# A minibinder against a Eubacteriales amino acid-binding protein

The target is an amino acid-binding protein from Eubacteriales, or possibly one domain of it. The site is a surface of strands bordered by loops and a helix.

Target sequence: MLQLSIFLENAQGRLADALNTLADLQVNIRALSLADTKDYGVLRIIVENPEEVAEKLRERNCVVKITQVWVLKVPDSPGGLAGQLNKLVAEGVNVEYMYGFVEKENEQAQVVLRVRDAEIMQAAMDKLALK

Starting binder, 92 residues: SDVREELKELLKELKKMSKKELKQLLKRAEKLAASSEEEKRKSFRKFVNIIKFLIDESVDFDEDDVVENLTDEEMETAVAAIRKYLRRLRSQ

The two are predicted to dock like this:
Amino acid sequence: MLQLSIFLENAQGRLADALNTLADLQVNIRALSLADTKDYGVLRIIVENPEEVAEKLRERNCVVKITQVWVLKVPDSPGGLAGQLNKLVAEGVNVEYMYGFVEKENEQAQVVLRVRDAEIMQAAMDKLALK
Amino acid sequence: SDVREELKELLKELKKMSKKELKQLLKRAEKLAASSEEEKRKSFRKFVNIIKFLIDESVDFDEDDVVENLTDEEMETAVAAIRKYLRRLRSQ
Repeated sequence: MLQLSIFLENAQGRLADALNTLADLQVNIRALSLADTKDYGVLRIIVENPEEVAEKLRERNCVVKITQVWVLKVPDSPGGLAGQLNKLVAEGVNVEYMYGFVEKENEQAQVVLRVRDAEIMQAAMDKLALK
Repeated sequence: SDVREELKELLKELKKMSKKELKQLLKRAEKLAASSEEEKRKSFRKFVNIIKFLIDESVDFDEDDVVENLTDEEMETAVAAIRKYLRRLRSQ
């Protein structure tokens, strides 16, 4: 799965500009997260056609990067997410950040994961029969 | 522009460093630039923040990801600040 990571020179001052730009491009945001690193912000989004959207954002003077992430479907019940994360941690996966999709799919929550080591994550996905 | 190519060559050298080493270099270079004019300090801070963003949000960065998001003046400021720091290291 590909995420767009959008640089915000300051998280609170630039978020509206980025969202207005996405609206002007008629981009449907499936998932989003705002990270504030004290010195700058990162808007992380899941969209359709991420490479096309990234190009259009760059034409509008946005600093944007395509980031590899994974999507998990988890039971929308107490302990569902924790159970899935425990399995990944047992396989050596180090999760750097995560966030939810706006809407559920088939009564399951969907979460986006960024991990430290993509090869370890892919091996865990294969071993746990996740796709 | 000549400054665009100059910054690209410098970035190729910076990319040889680990993420931790690069963050430390940029932090120290920013401290040396602290005596500069406010506009130059803000410009260099923008450059530093873009680099941090790229190394945190991707496996690696392309020099074009940096130079395409800076003005020629911002690129000149970045080159000058990094060269000043590197000259200081060489003299130690």

All structures and binding changes here are computed predictions, not measurements. Each candidate is built on and compared with the reference, the best design so far, and its mutations carry forward only where stated.

## Helix 3 and the target's strands

Binder E57 forms a salt bridge with target R44 and hydrogen bonds with target S5, Y97 and T67. Does E57H compromise recognition of the target?

Result: Yes, predicted recognition is compromised. Histidine still rests against target S5 and V42 but loses those polar links, which probably explains the decline.

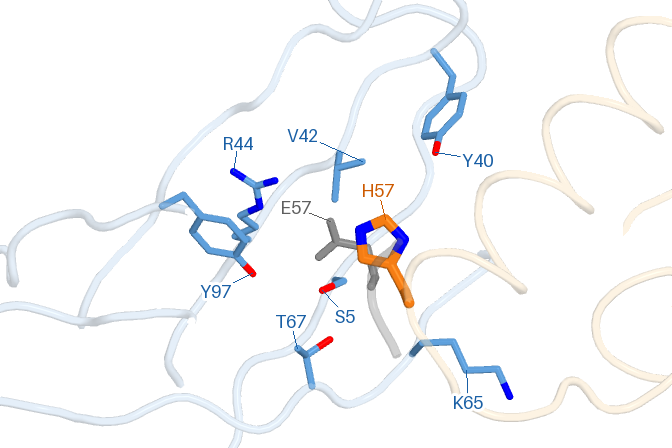
E57H near target S5, R44 and Y97, with the old side chain gray, the new one orange and target residues blue. Only one of the repeated predictions is pictured each time, with dashes for its possible hydrogen bonds; the description keeps to bonds found in a majority of the models.

Binder K46 only grazes target E9. What happens to binding with K46P?

Result: Predicted binding is roughly unchanged. Proline grazes the same residue, and its tendency to disrupt helices brings no evident penalty.

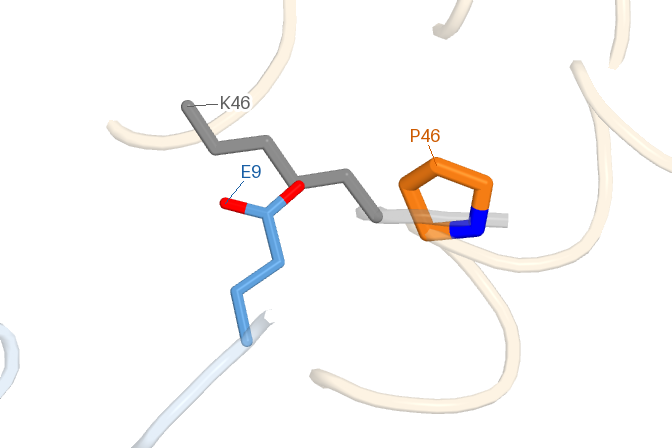
K46P beside target E9.

Binder R45 and D65 form salt bridges with target D39 and K65, respectively. Is R45Q with D65N predicted to bind less well than the reference?

Result: Yes, predicted binding is weaker. Both bridges disappear, binder N65 settles against target V63, and binder E57 loses its hold on target S5 and V42. Losing either charge could be responsible.

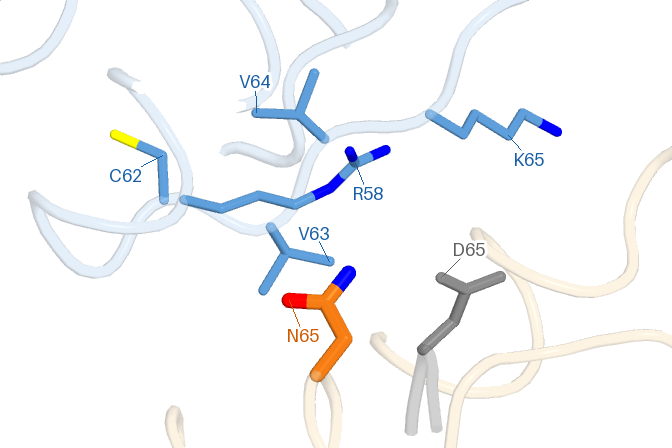
D65N near target R58, V63 and K65.

Binder F53 nestles among target S5, I6, F7, Y40, V42, V63 and K65. Does F53E compromise recognition?

Result: Yes, predicted recognition suffers greatly, and the binder has no reliable placement. Burying a charge in this largely nonpolar patch is probably too costly.

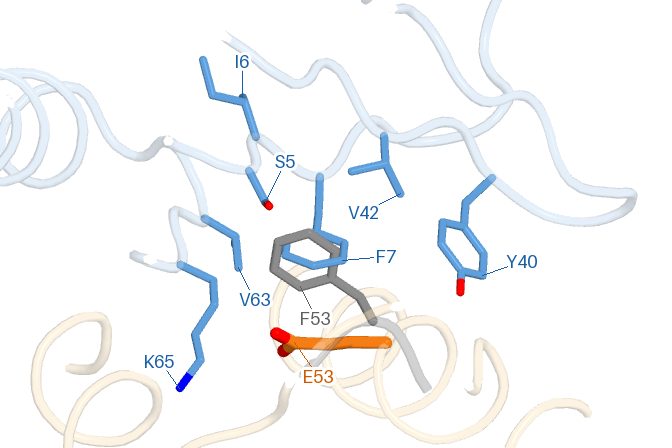
F53E among target F7, Y40, V42 and V63.

Binder L54 brushes target K65, while binder E57 and D65 pair with target R44 and K65. What happens if we go with L54I, E57Q and D65Q?

Result: Predicted binding gets weaker, and the bound arrangement is uncertain. Neutral amides cannot form salt bridges, a plausible cause, although no mutation is isolated.

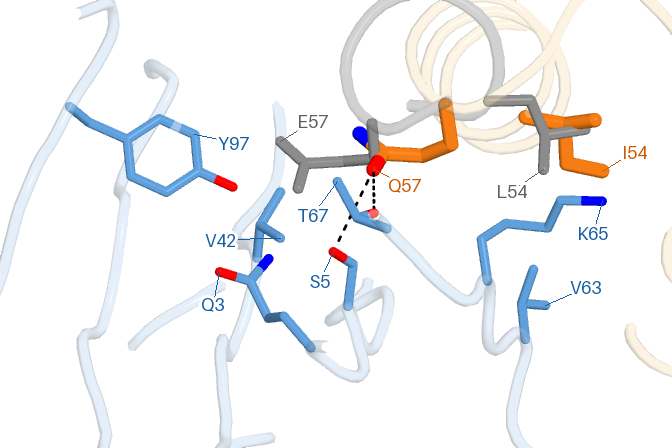
E57Q and L54I near target S5, K65 and Y97.

## Around target V63 and K65

Binder F53 covers the patch around target F7, binder L54 skims target K65, and binder D65 pairs with that lysine. Is a candidate with F53L, L54F and D65E expected to bind less well than the reference?

Result: No, predicted binding is far better, and this candidate becomes the reference. Binder L53 retains much of the patch, and binder F54 leans on target K65. Binder E65 bridges to target R58, lies against target K65 and I66, and hydrogen-bonds to the latter's backbone. Binder K46 also gains a hydrogen bond to target N61. Glutamate's longer reach and rearranged nonpolar packing may both help, but their shares cannot be separated.

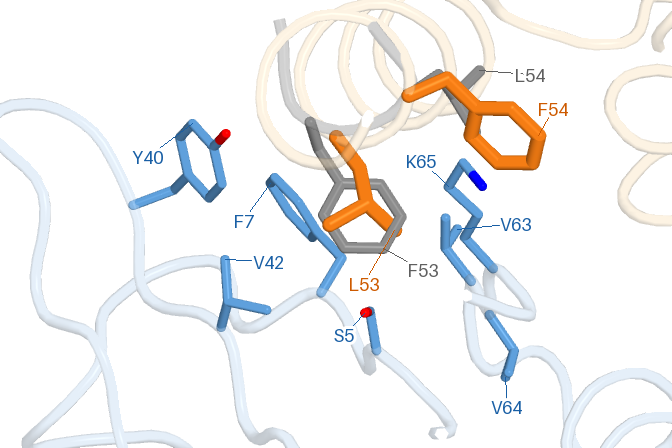
F53L and L54F near target F7, V63 and K65.

Binder K46 hydrogen-bonds to target N61, binder L53 occupies the nonpolar patch, and binder E57 pairs with target R44. Do K46N, L53W and E57R compromise recognition?

Result: Yes, predicted recognition is severely compromised, with no dependable pose. Tryptophan may crowd the patch, and arginine may repel target R44.

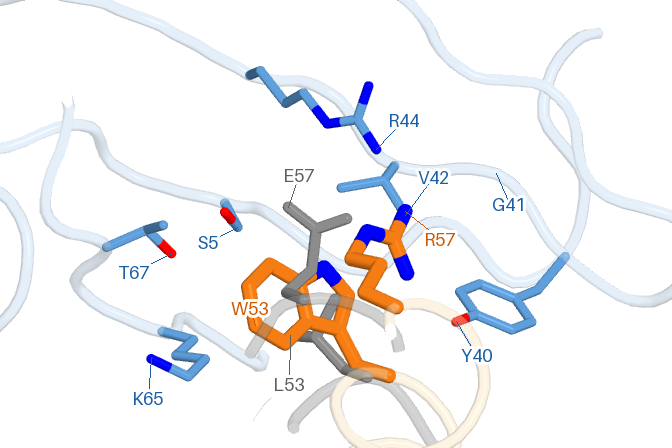
L53W and E57R laid onto the reference's pose, near target Y40, V42 and R44.

Binder D56 hydrogen-bonds to target Y40. What happens to binding with D56A?

Result: Very little, according to the prediction. Alanine scarcely reaches the tyrosine, while binder K52 gains contact with target F7 and Y40, and binder L53 with target V64. The hydrogen bond seems dispensable or compensated.

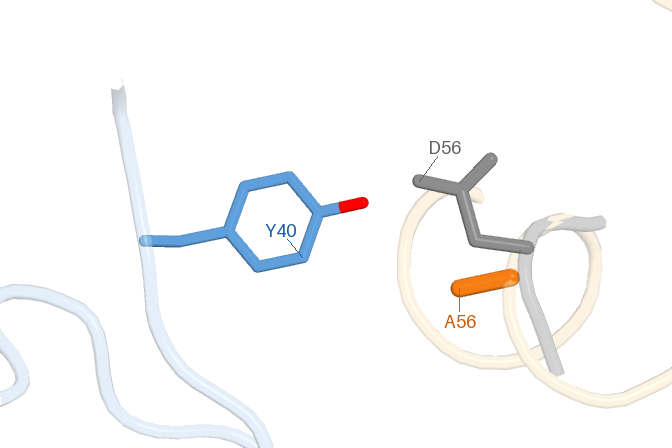
D56A beside target Y40.

Binder F54 leans on target K65, and binder E57 engages target S5, R44 and Y97. Would one expect F54A with E57R to bind less well than the reference?

Result: Yes, predicted binding is far weaker, and no trustworthy pose emerges. Charge reversal is again a suspect, though removing the aromatic ring may also matter.

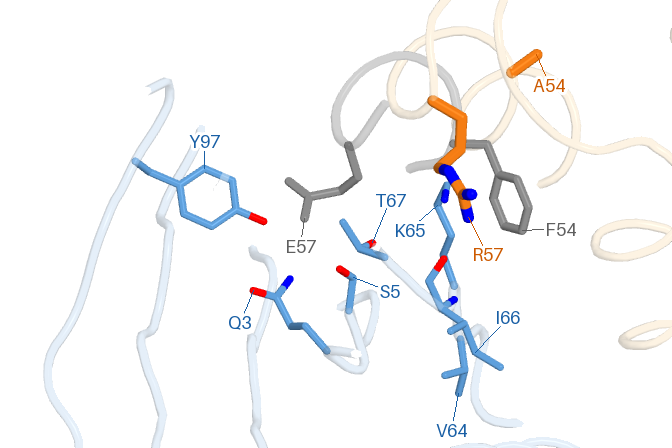
E57R and F54A laid onto the reference's pose, near target S5, K65 and Y97.

Binder I50 sits against target V63. Does I50V compromise recognition?

Result: No, predicted recognition improves, and I50V joins the reference. Valine keeps that contact, while binder K52, L53 and N69 gain contacts with target Y40, V64 and V63, respectively. The smaller side chain may let its neighbors settle closer.

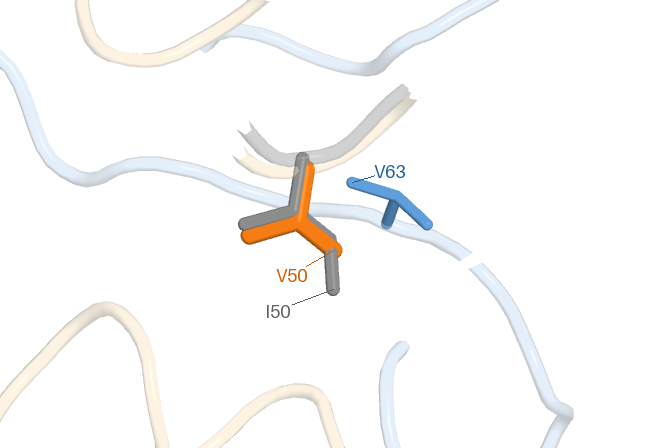
I50V beside target V63.

## The flanks at target Y40 and R58

Binder D56 hydrogen-bonds to target Y40, and binder V59, in a loop, brushes target R114 and R116. What happens if we combine D56A and V59T?

Result: Predicted binding improves, and both mutations carry forward. Alanine rests on target Y40, threonine makes no lasting target contact, and binder K52 reaches target F7. Since D56A alone is neutral on the earlier reference, V59T or the combination may be responsible; the contacts do not settle why.

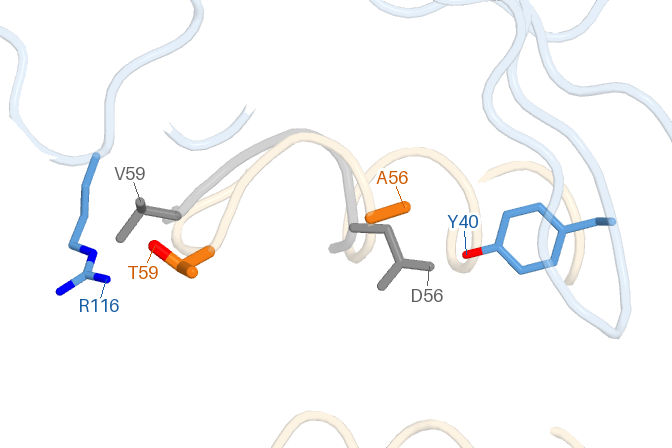
D56A and V59T with target Y40 and R116.

Binder S36, in a loop, has no steady target contact, while binder E68 in helix 4 forms a salt bridge with target R58. Is S36A with E68D predicted to bind less well than the reference?

Result: No, comparable binding is predicted. The shorter aspartate touches the arginine without bridging to it, suggesting that this bridge adds little.

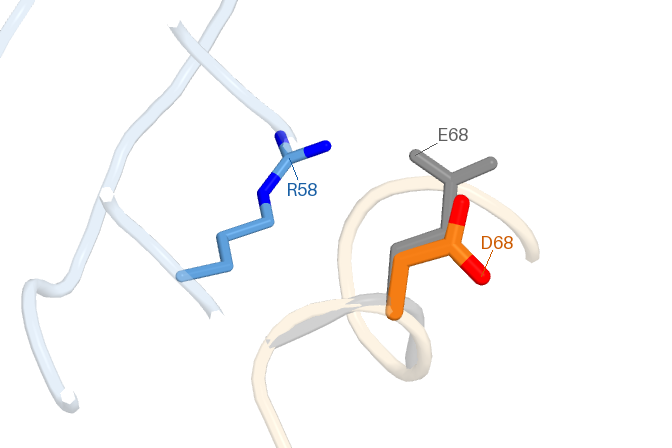
E68D beside target R58.

Binder S58, in a loop, lightly touches target K65 and R114. Does S58W compromise recognition?

Result: Yes, predicted recognition is compromised. Tryptophan finds no stable partner on the target. Binder E57 shifts its packing from target V42 to Y97, and binder E65 loses its packing against target I66, so the added bulk may disturb nearby contacts.

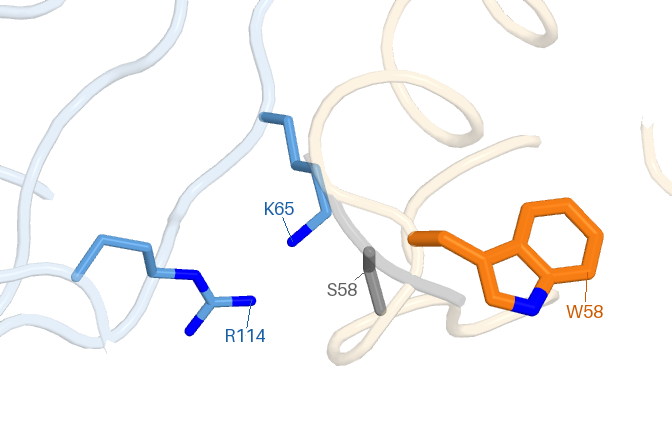
S58W near target K65 and R114.

Binder L26 in helix 2 makes no persistent target contact, while binder K52 lies across target F7 and Y40. What happens with L26V and K52R?

Result: Predicted binding gets much weaker. Arginine retains only target Y40, and valine stays off the interface. That small contact change hardly explains the drop; valine, a poorer helix former, might unsettle the binder's fold.

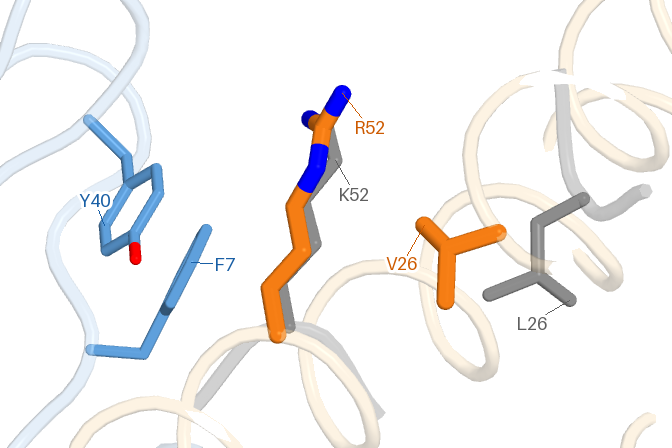
K52R and L26V, with target F7 and Y40.

Binder K52 contacts target F7 and Y40, binder V67 has no regular target partner, and binder E68 pairs with target R58. Is a candidate with K52R, V67L and E68D expected to bind less well than the reference?

Result: No, comparable binding is expected. Arginine again loses target F7, aspartate loses the salt bridge, and leucine stays off the target. This points toward L26V as the previous candidate's problem, unless the accompanying mutations here compensate for K52R.

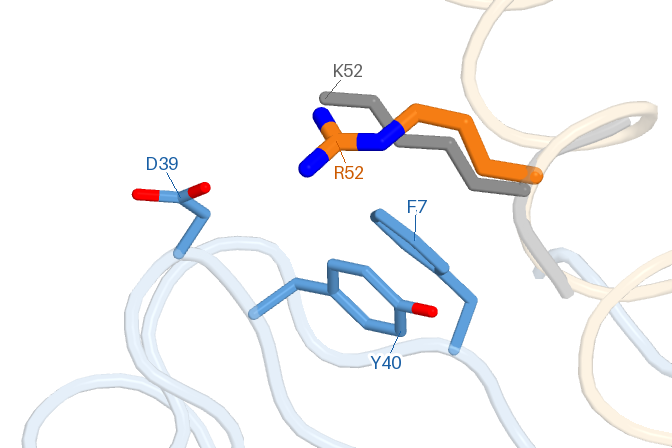
K52R near target F7, D39 and Y40.

Binder E65 bridges to target R58, touches target K65 and I66, and hydrogen-bonds to the latter's backbone. Does E65Y compromise recognition?

Result: Yes, predicted recognition falls sharply. Tyrosine keeps only the packing against target I66, and binder E57 loses contact with target K65. A bulky neutral ring apparently cannot replace the carboxylate's polar links.

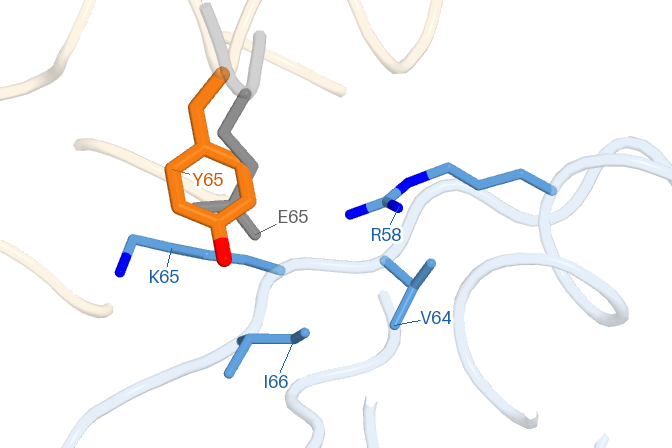
E65Y among target R58, K65 and I66.

## What the whole site wants

The best design carries I50V, F53L, L54F, D56A, V59T and D65E. Its interface is confidently modelled, and it is predicted to bind far better than the start.

Final sequence: SDVREELKELLKELKKMSKKELKQLLKRAEKLAASSEEEKRKSFRKFVNVIKLFIAESTDFDEDEVVENLTDEEMETAVAAIRKYLRRLRSQ

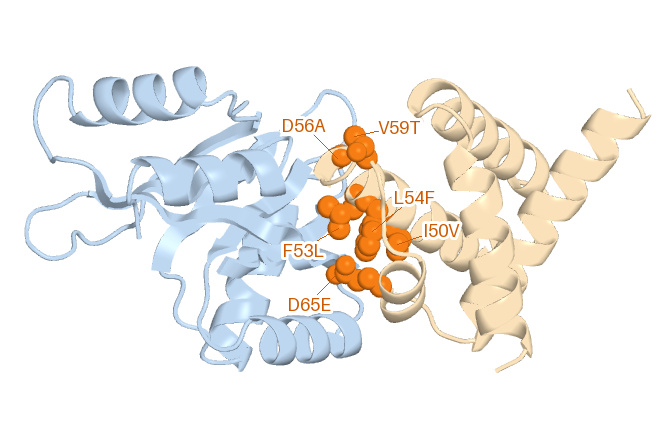
The final complex, with the target pale blue, the binder pale orange and side chains that differ from the start as orange spheres.

The predictions favor a nonpolar center flanked by two acids. Binder position 53 suits a hydrophobic side chain over target F7, V42 and V63, with leucine in the best design. Binder position 57 favors glutamate facing target R44, S5 and Y97, and binder position 65 favors glutamate reaching target R58 and the backbone of target I66. In support, valine is preferred to isoleucine at binder position 50, while binder F54, A56 and T59 are favored as parts of combinations.

Binder positions 46, 56 and 68 appear more tolerant. The predictions argue against a charge in the nonpolar patch, replacing either key glutamate, or tryptophan at binder position 58. They also suggest caution with residues such as binder L26, which may support the fold without touching the target.